How does a small helical protein settle on a surface where oily and aromatic side chains lie among charged ones? It has to bury the former without stranding the latter away from water or a partner. Our target is a putative phage cell wall peptidase of the NlpC/P60 family, from Paracoccaceae.

Target sequence: MSADPAIVIAAARAWLGTPYHDQASTIGAGCDCLGLARGVWRQIVGHEPTEIPPYGRGWGEIGQREVLAEGARQWMIQIDPLEAGPGSVVLFRMRENGIAKHVGILTGPDSFIHSYERLGVIEQPLTTAWQRRIAFAFLYPNPES

Starting minibinder, 77 residues: MSDSEIDEEVREGLKIARKIMKIAKKKGKVTPMIKITYEIFMEIAEALLGNEKTLDKLDQLTNVLAILYALAYPFLN

Here is the predicted structure of the unmutated complex.
């Protein structure tokens, strides 16, 4: 049903060092946080289901709606964030009253990979501060279910 | 959130970031990523103490500090 976590993690780690570029998703050339997850999708699953609109055009700010989680739910397998393990895509809520719009991929029991502005794609420990911010979690589907 | 509340959070963040860098320097653990993350933190902090007191900028400060802390976590004690 879901893609092999080891394959997801290997695909994500191939992006390490990709520079940050808003609304981009090109390995080695640039990606934002969603662009990393989209790139892994293309490697594991195939063509993306729809074109993603630019982030800075009011998405996620209108009516406090969780547009990113809603989109992910349509195409990915939603799981309990407390049960998210290696290979899971996680959405972080970076402000208590905000929308969960920062994306990472768990690479170990205590580590994750994400693309962050000015840092690019990095892998870091999943410290308590980051663990607490996980609001939603998803699995990549298997290309053949 | 008031300007003075923002200033207080920035000053608390500065104490944490500077302590991390002091420990990293003492232990010989200042990696390029730690150095770059610290520099980004300091730029955001300067903007917040100056003319860019916005909640968006404060969120950026908080996130970058959390990254710096995570990168240093293995050697903080």
């Amino acid at each position: 049903m879901s893609a092999d976590p080891a394959i997801v993690i290997a695909a994500a780690r191939a992006w390490l060092g990709t520079p940050y570029h808003d609304q981009a998703s090109t390995i080695g050339a640039g990606c934002d946080c969603l662009g990393l997850a989209r790139g892994v999708w293309r490697q594991i699953v195939g063509h993306e289901p729809t074109e993603i609109p630019p982030y800075g055009r009011g998405w996620g700010e209108i009516g406090q709606r969780e547009v990113l989680a809603e989109g992910a739910r349509q195409w990915m397998i939603q799981i309990d964030p407390l049960e998210a393990g290696p290979g899971s895509v996680v959405l972080f809520r970076m402000r208590e009253n905000g929308i969960a719009k920062h994306v990472g991929i768990l690479t170990g029991p205590d580590s994750f990979i994400h693309s962050y502005e000015r840092l690019g794609v990095i892998e870091q420990p999943l410290t308590t501060a980051w663990q607490r911010r996980i609001a939603f979690a998803f699995l990549y589907p298997n290309p053949e279910s | 959130m008031s300007d003075s509340e923002i200033d207080e959070e920035v000053r608390e963040g500065l104490k944490i970031a500077r302590k991390i860098m002091k420990i990293a320097k003492k232990k010989g653990k200042v990696t390029p990523m730690i150095k770059i993350t610290y520099e980004i933190f300091m730029e955001i902090a300067e903007a917040l103490l100056g003319n860019e007191k916005t909640l968006d900028k404060l969120d950026q400060l908080t996130n970058v500090l959390a990254i710096l802390y995570a990168l240093a976590y293995p050697f903080l004690n």

All structures and outcomes here come from computation, and none from experiment. The binder meets the target with its second and third helices. Each design is compared with the baseline, the best so far, which changes only when a mutation improves on it.

True or false: Glu43 to Ile costs the binder some of its predicted binding.

Result: True, and the loss is large. Glu43, on the second helix, forms a salt bridge with the target's Arg118. Isoleucine has no charge to offer, and the model cannot place this variant reliably.

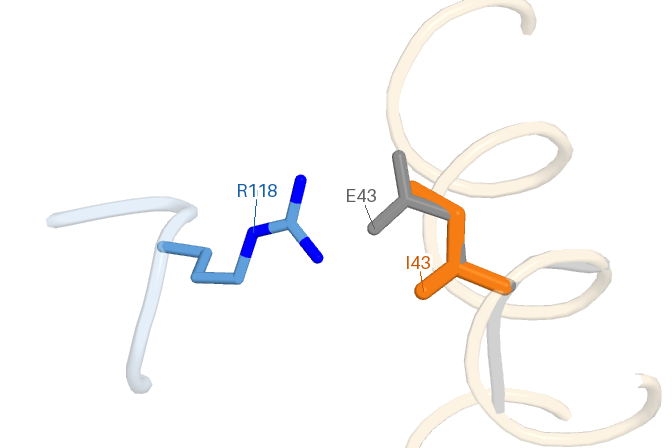
Glu43 to Ile, overlaid on the baseline pose near Arg118, with the old side chain gray, the new one orange and target residues blue. In every panel, a dashed line is a polar contact in that particular model; a bond that most other predictions lack is treated as absent in the text.

What does Asn63 to Ser do to predicted binding?

Result: Improvement, and a large one. On the third helix, Asn63 lies against the target's Met94, whereas serine rests on Tyr116. The binder's Leu55 also reaches Arg95, and its Ile67 reaches His114, suggesting that the smaller side chain lets the helix sit closer. Ser63 enters the baseline.

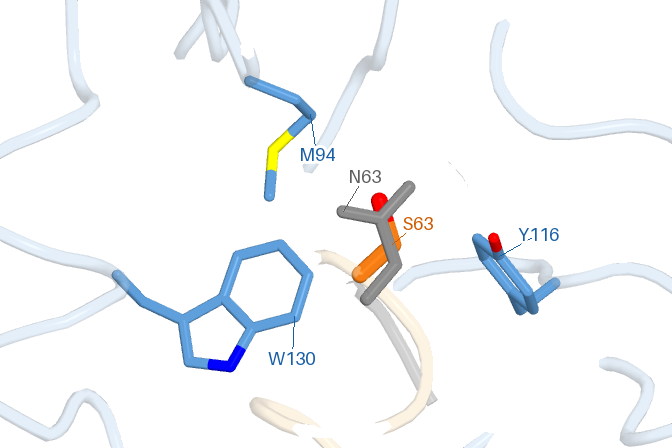
Asn63 to Ser, with the target's Met94, Tyr116 and Trp130.

Your verdict on Glu43 to Met: tighter, looser or the same?

Result: Much looser, by prediction. Methionine is long and flexible but cannot replace the salt bridge to the target's Arg118, and no dependable binding arrangement emerges.

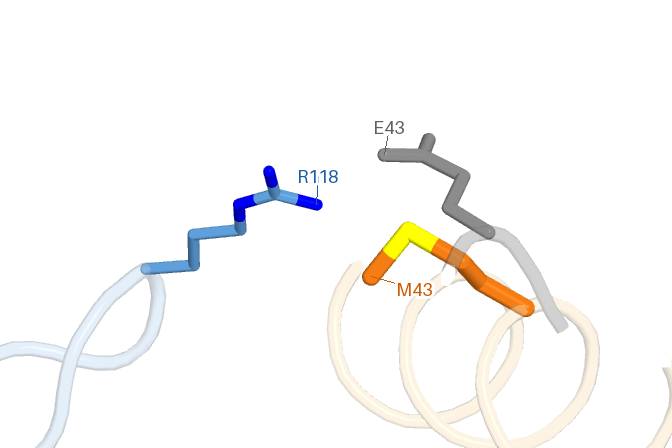
Glu43 to Met, with the target's Arg118.

What would you expect from Asp59 to Ser?

Result: Expect far weaker binding. Asp59, on the third helix, lies against the target's Arg95 and pairs with its charge. Serine is shorter and neutral, and losing that pairing probably explains why the docking becomes uncertain.

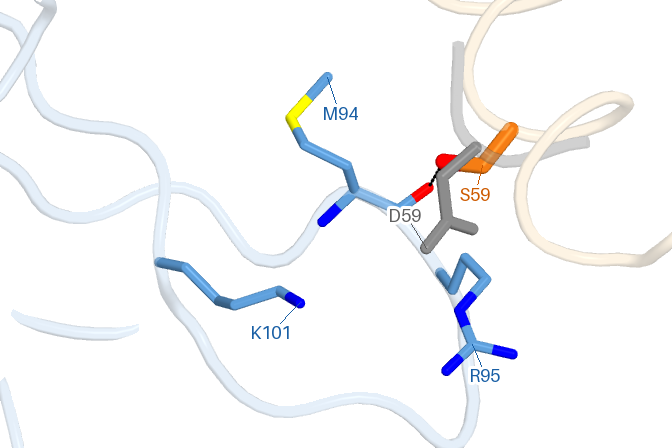
Asp59 to Ser, with the target's Met94, Arg95 and Lys101.

A short answer, please: what is the expected effect of Ala70 to Lys?

Result: It is expected to diminish binding greatly. Ala70, further along the third helix, sets its methyl group against Gln124 on a target strand. A long, charged lysine probably finds no room there, though the modelled complex is too uncertain to show this.

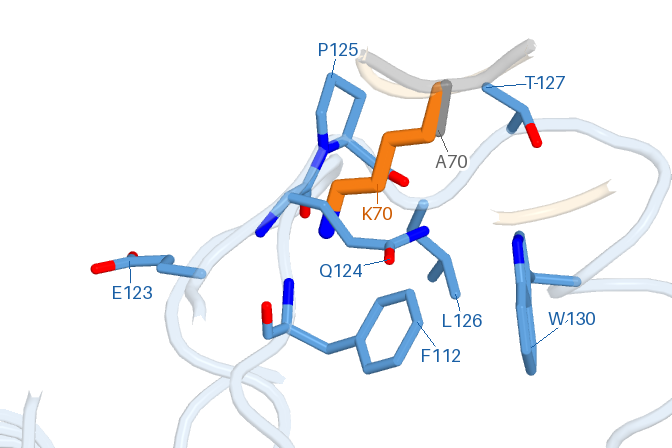
Ala70 to Lys, overlaid on the baseline pose near the target's Gln124, Pro125, Thr127 and Trp130.

Can you tell me whether Leu71 to Ala improves or worsens binding?

Result: It improves predicted binding. Leu71 has no consistent partner on the target, and alanine only grazes Gln124. The gains come nearby: the binder's Ile67 now packs against Gln124 and makes a backbone hydrogen bond with it, while its Tyr73 meets Pro125. Removing bulk may let this end of the helix approach the strand. Ala71 joins Ser63 in the baseline.

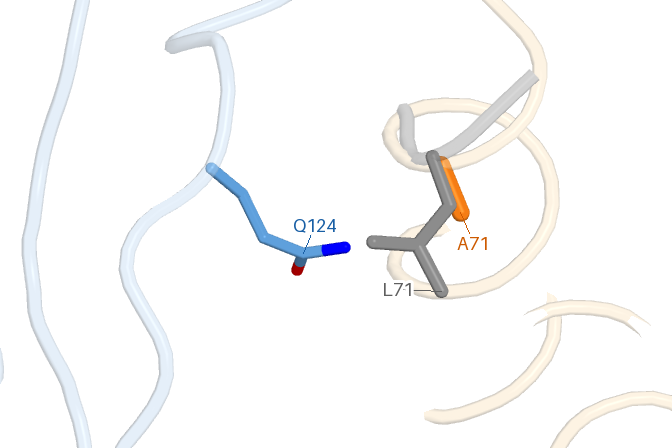
Leu71 to Ala, with the target's Gln124.

True or false: Leu55 to Gln costs predicted binding.

Result: True, a great deal is lost. Both side chains lie against the target's Arg95, but the binder's Asp56 loses its salt bridge to Lys101, and Ile67 its backbone hydrogen bond to Gln124. A change at this end of the third helix seems to disturb contacts far along it.

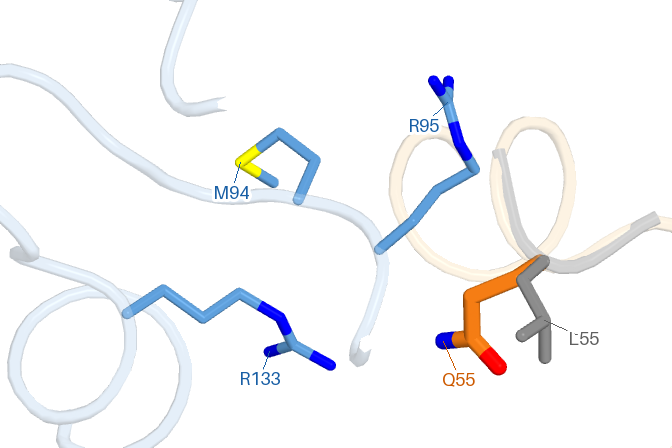
Leu55 to Gln in the variant's pose, with the target's Met94, Arg95 and Arg133.

Which word describes the modelled binding after Ala66 to Arg?

Result: Decline, and a steep one. Ala66 nestles against the target's Trp130 and makes a backbone hydrogen bond to it. With arginine, no convincing complex forms. Its bulk probably crowds the ring, and its charge may be unwelcome near the target's Arg132 and Arg133.

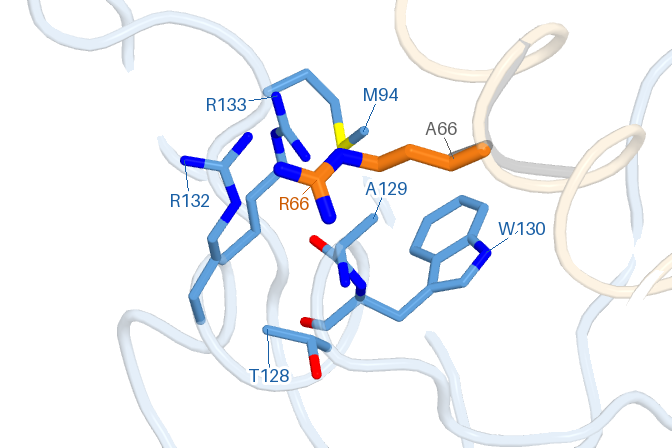
Ala66 to Arg, overlaid on the baseline pose near the target's Trp130, Arg132 and Arg133.

Tighter, looser or unchanged: what about Glu43 to Tyr?

Result: Far looser in the model. An aromatic ring can stack against arginine in principle, but here it apparently cannot stand in for the salt bridge to the target's Arg118. The binder's position is left in doubt.

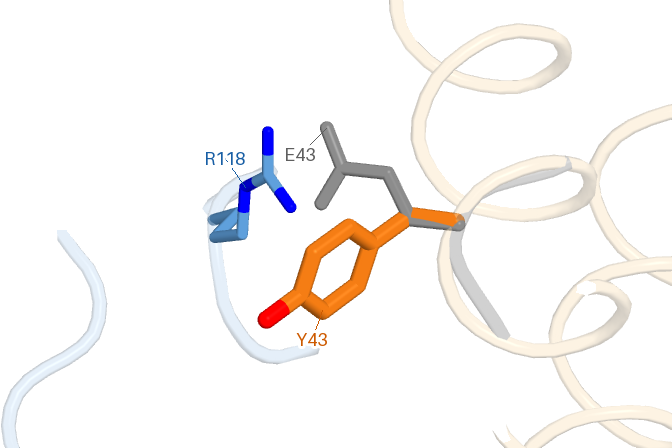
Glu43 to Tyr, overlaid on the baseline pose near the target's Arg118.

Suppose we change Ser63 to Val. What do you expect?

Result: Expect much weaker binding. Valine touches the target's Tyr116 as serine does, but the binder docks differently. Since asparagine also fares worse than serine, this spot probably suits a very small side chain.

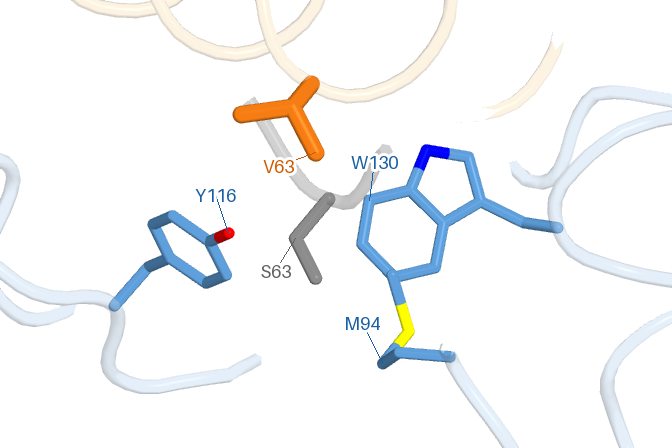
Ser63 to Val, with the target's Met94, Tyr116 and Trp130.

Briefly, what should Gln60 to Asp do to binding?

Result: It is expected to enhance binding. Gln60, on the third helix, only brushes the target's Tyr116, while aspartate forms a hydrogen bond with it. A carboxylate is a good acceptor for a tyrosine hydroxyl, which plausibly explains the gain. The binder's Asp59 also picks up contact with Met94. Asp60 is carried into the baseline.

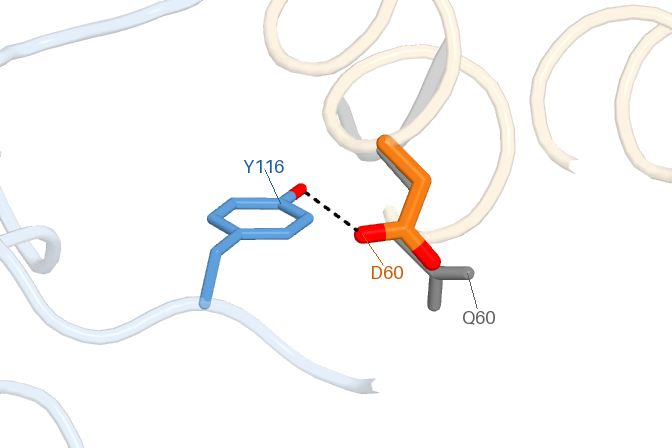
Gln60 to Asp, with the target's Tyr116.

Does Glu43 to Lys improve or worsen binding?

Result: It worsens predicted binding sharply. The acid that pairs with the target's Arg118 becomes a base that should repel it. Lysine finds no lasting partner, and the binder shifts to another orientation.

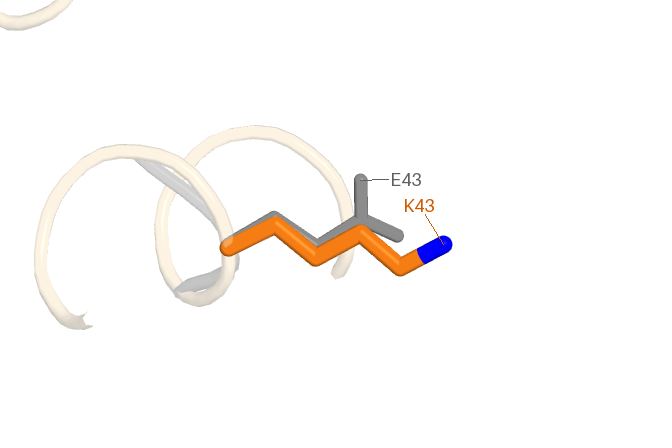
Glu43 to Lys in the variant's pose, with no target residue near enough to draw.

True or false: Leu55 to Glu costs predicted binding.

Result: False; binding is roughly retained. Leucine leans on the target's Arg95, while glutamate scarcely reaches it, and contact with Met94 passes from the binder's Asp59 to its Thr62. A negative charge near arginine may offset the lost packing in a way glutamine cannot, although no salt bridge appears. The baseline keeps Leu55.

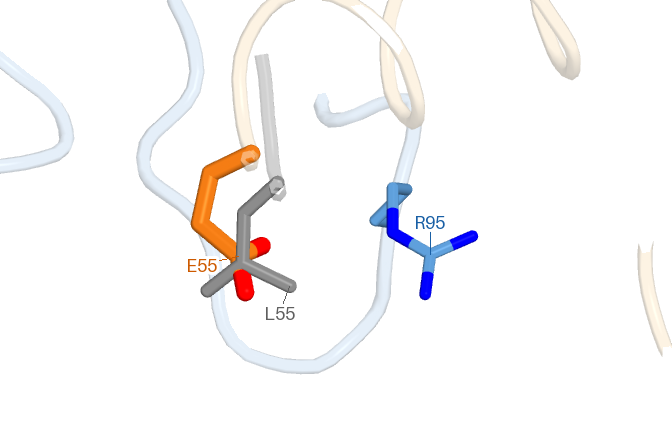
Leu55 to Glu, with the target's Arg95.

A verdict on the predicted consequence of Glu43 to Leu?

Result: Decline, by a wide margin. The salt bridge to the target's Arg118 disappears, leucine makes no stable contact, and the binder sits differently. Hydrophobic, aromatic and basic replacements all fall well short, which points to the negative charge as what matters.

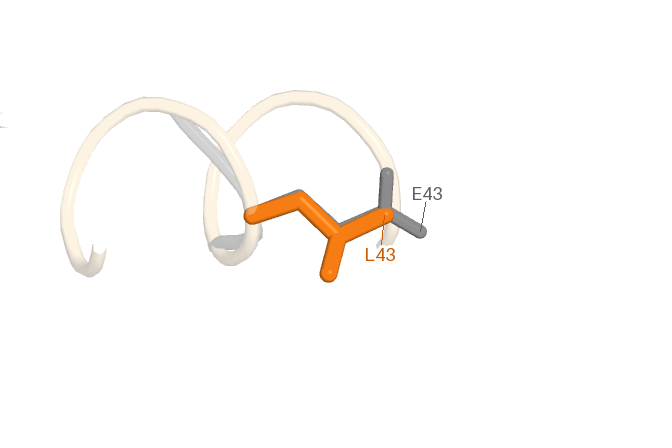
Glu43 to Leu in the variant's pose, with no target residue near enough to draw.

And your verdict on Ile40 to Val?

Result: Much looser, as computed. Ile40, on the second helix, packs against the target's Arg118 and Leu119. Valine is just one carbon smaller, yet the model loses confidence in the docking. That extra reach may be needed to fill the space between binder and target.

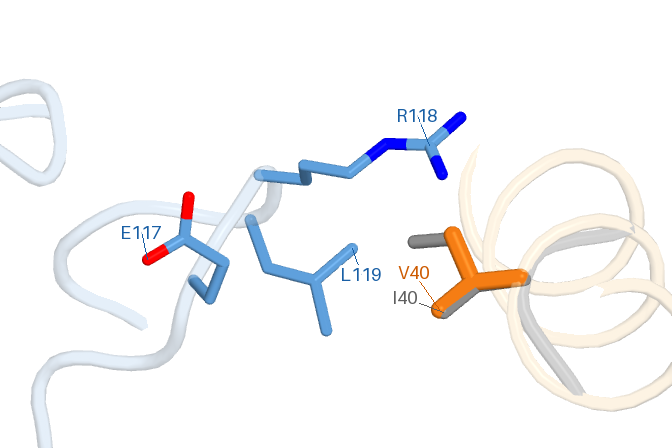
Ile40 to Val, overlaid on the baseline pose near the target's Glu117, Arg118 and Leu119.

What would you expect of Leu55 to Phe?

Result: Expect weaker binding. Phenylalanine keeps leucine's packing against the target's Arg95 and adds a backbone hydrogen bond to it. Elsewhere, the binder's Met33 loses contact with Ile122, while its Asp56 moves away from the like-charged Glu61. The ring may nudge the binder out of place, but these mixed changes do not clearly explain the decline. Leu55 stays.

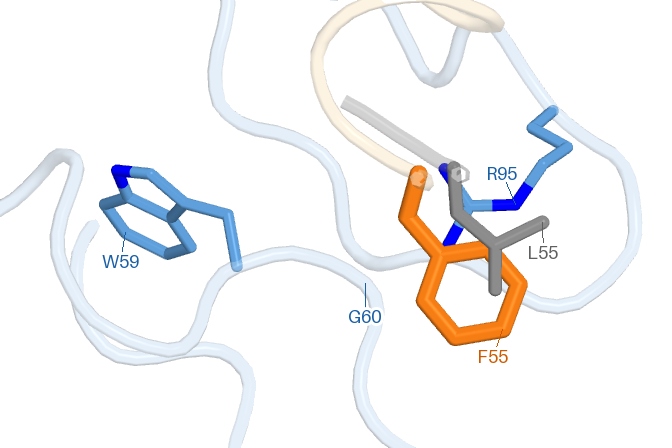
Leu55 to Phe, with the target's Trp59, Gly60 and Arg95.

The best design overall combines Asn63 to Ser, Leu71 to Ala and Gln60 to Asp. It is predicted to bind far better than the starting binder, with a confidently modelled interface.

Final sequence: MSDSEIDEEVREGLKIARKIMKIAKKKGKVTPMIKITYEIFMEIAEALLGNEKTLDKLDDLTSVLAILYAAAYPFLN

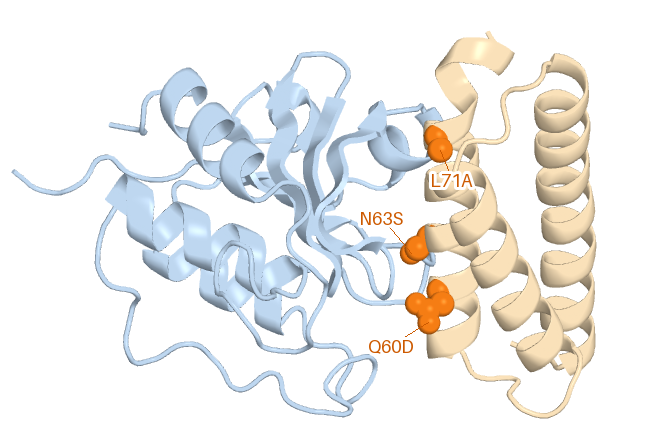
The final complex, with the target pale blue, the binder pale orange and the mutated side chains as orange spheres.

So what does this target want? The predictions favor acids facing its basic residues: the binder's Glu43 for Arg118, Asp59 for Arg95 and Lys101, and Asp56 for Lys101. They also favor a hydrogen-bond acceptor, Asp60, beside the target's Tyr116.

For packing, they favor the full length of the binder's Ile40 against Arg118 and Leu119, and leucine or glutamate at binder position 55 over glutamine or phenylalanine. The binder's Ile67 lies against His114, Tyr116, Leu119, Gln124 and Trp130, with Met33, Ile36, Val64, Tyr69 and Tyr73 adding further contacts, though none of these positions is tested by mutation.

Where the third helix runs close to the target's Tyr116, Trp130 and Gln124, the predictions favor small side chains: Ser63, Ala66, Ala70 and Ala71. They argue against removing the charge at binder position 43 or 59, shortening 40, enlarging 63, or putting long basic side chains at 66 or 70.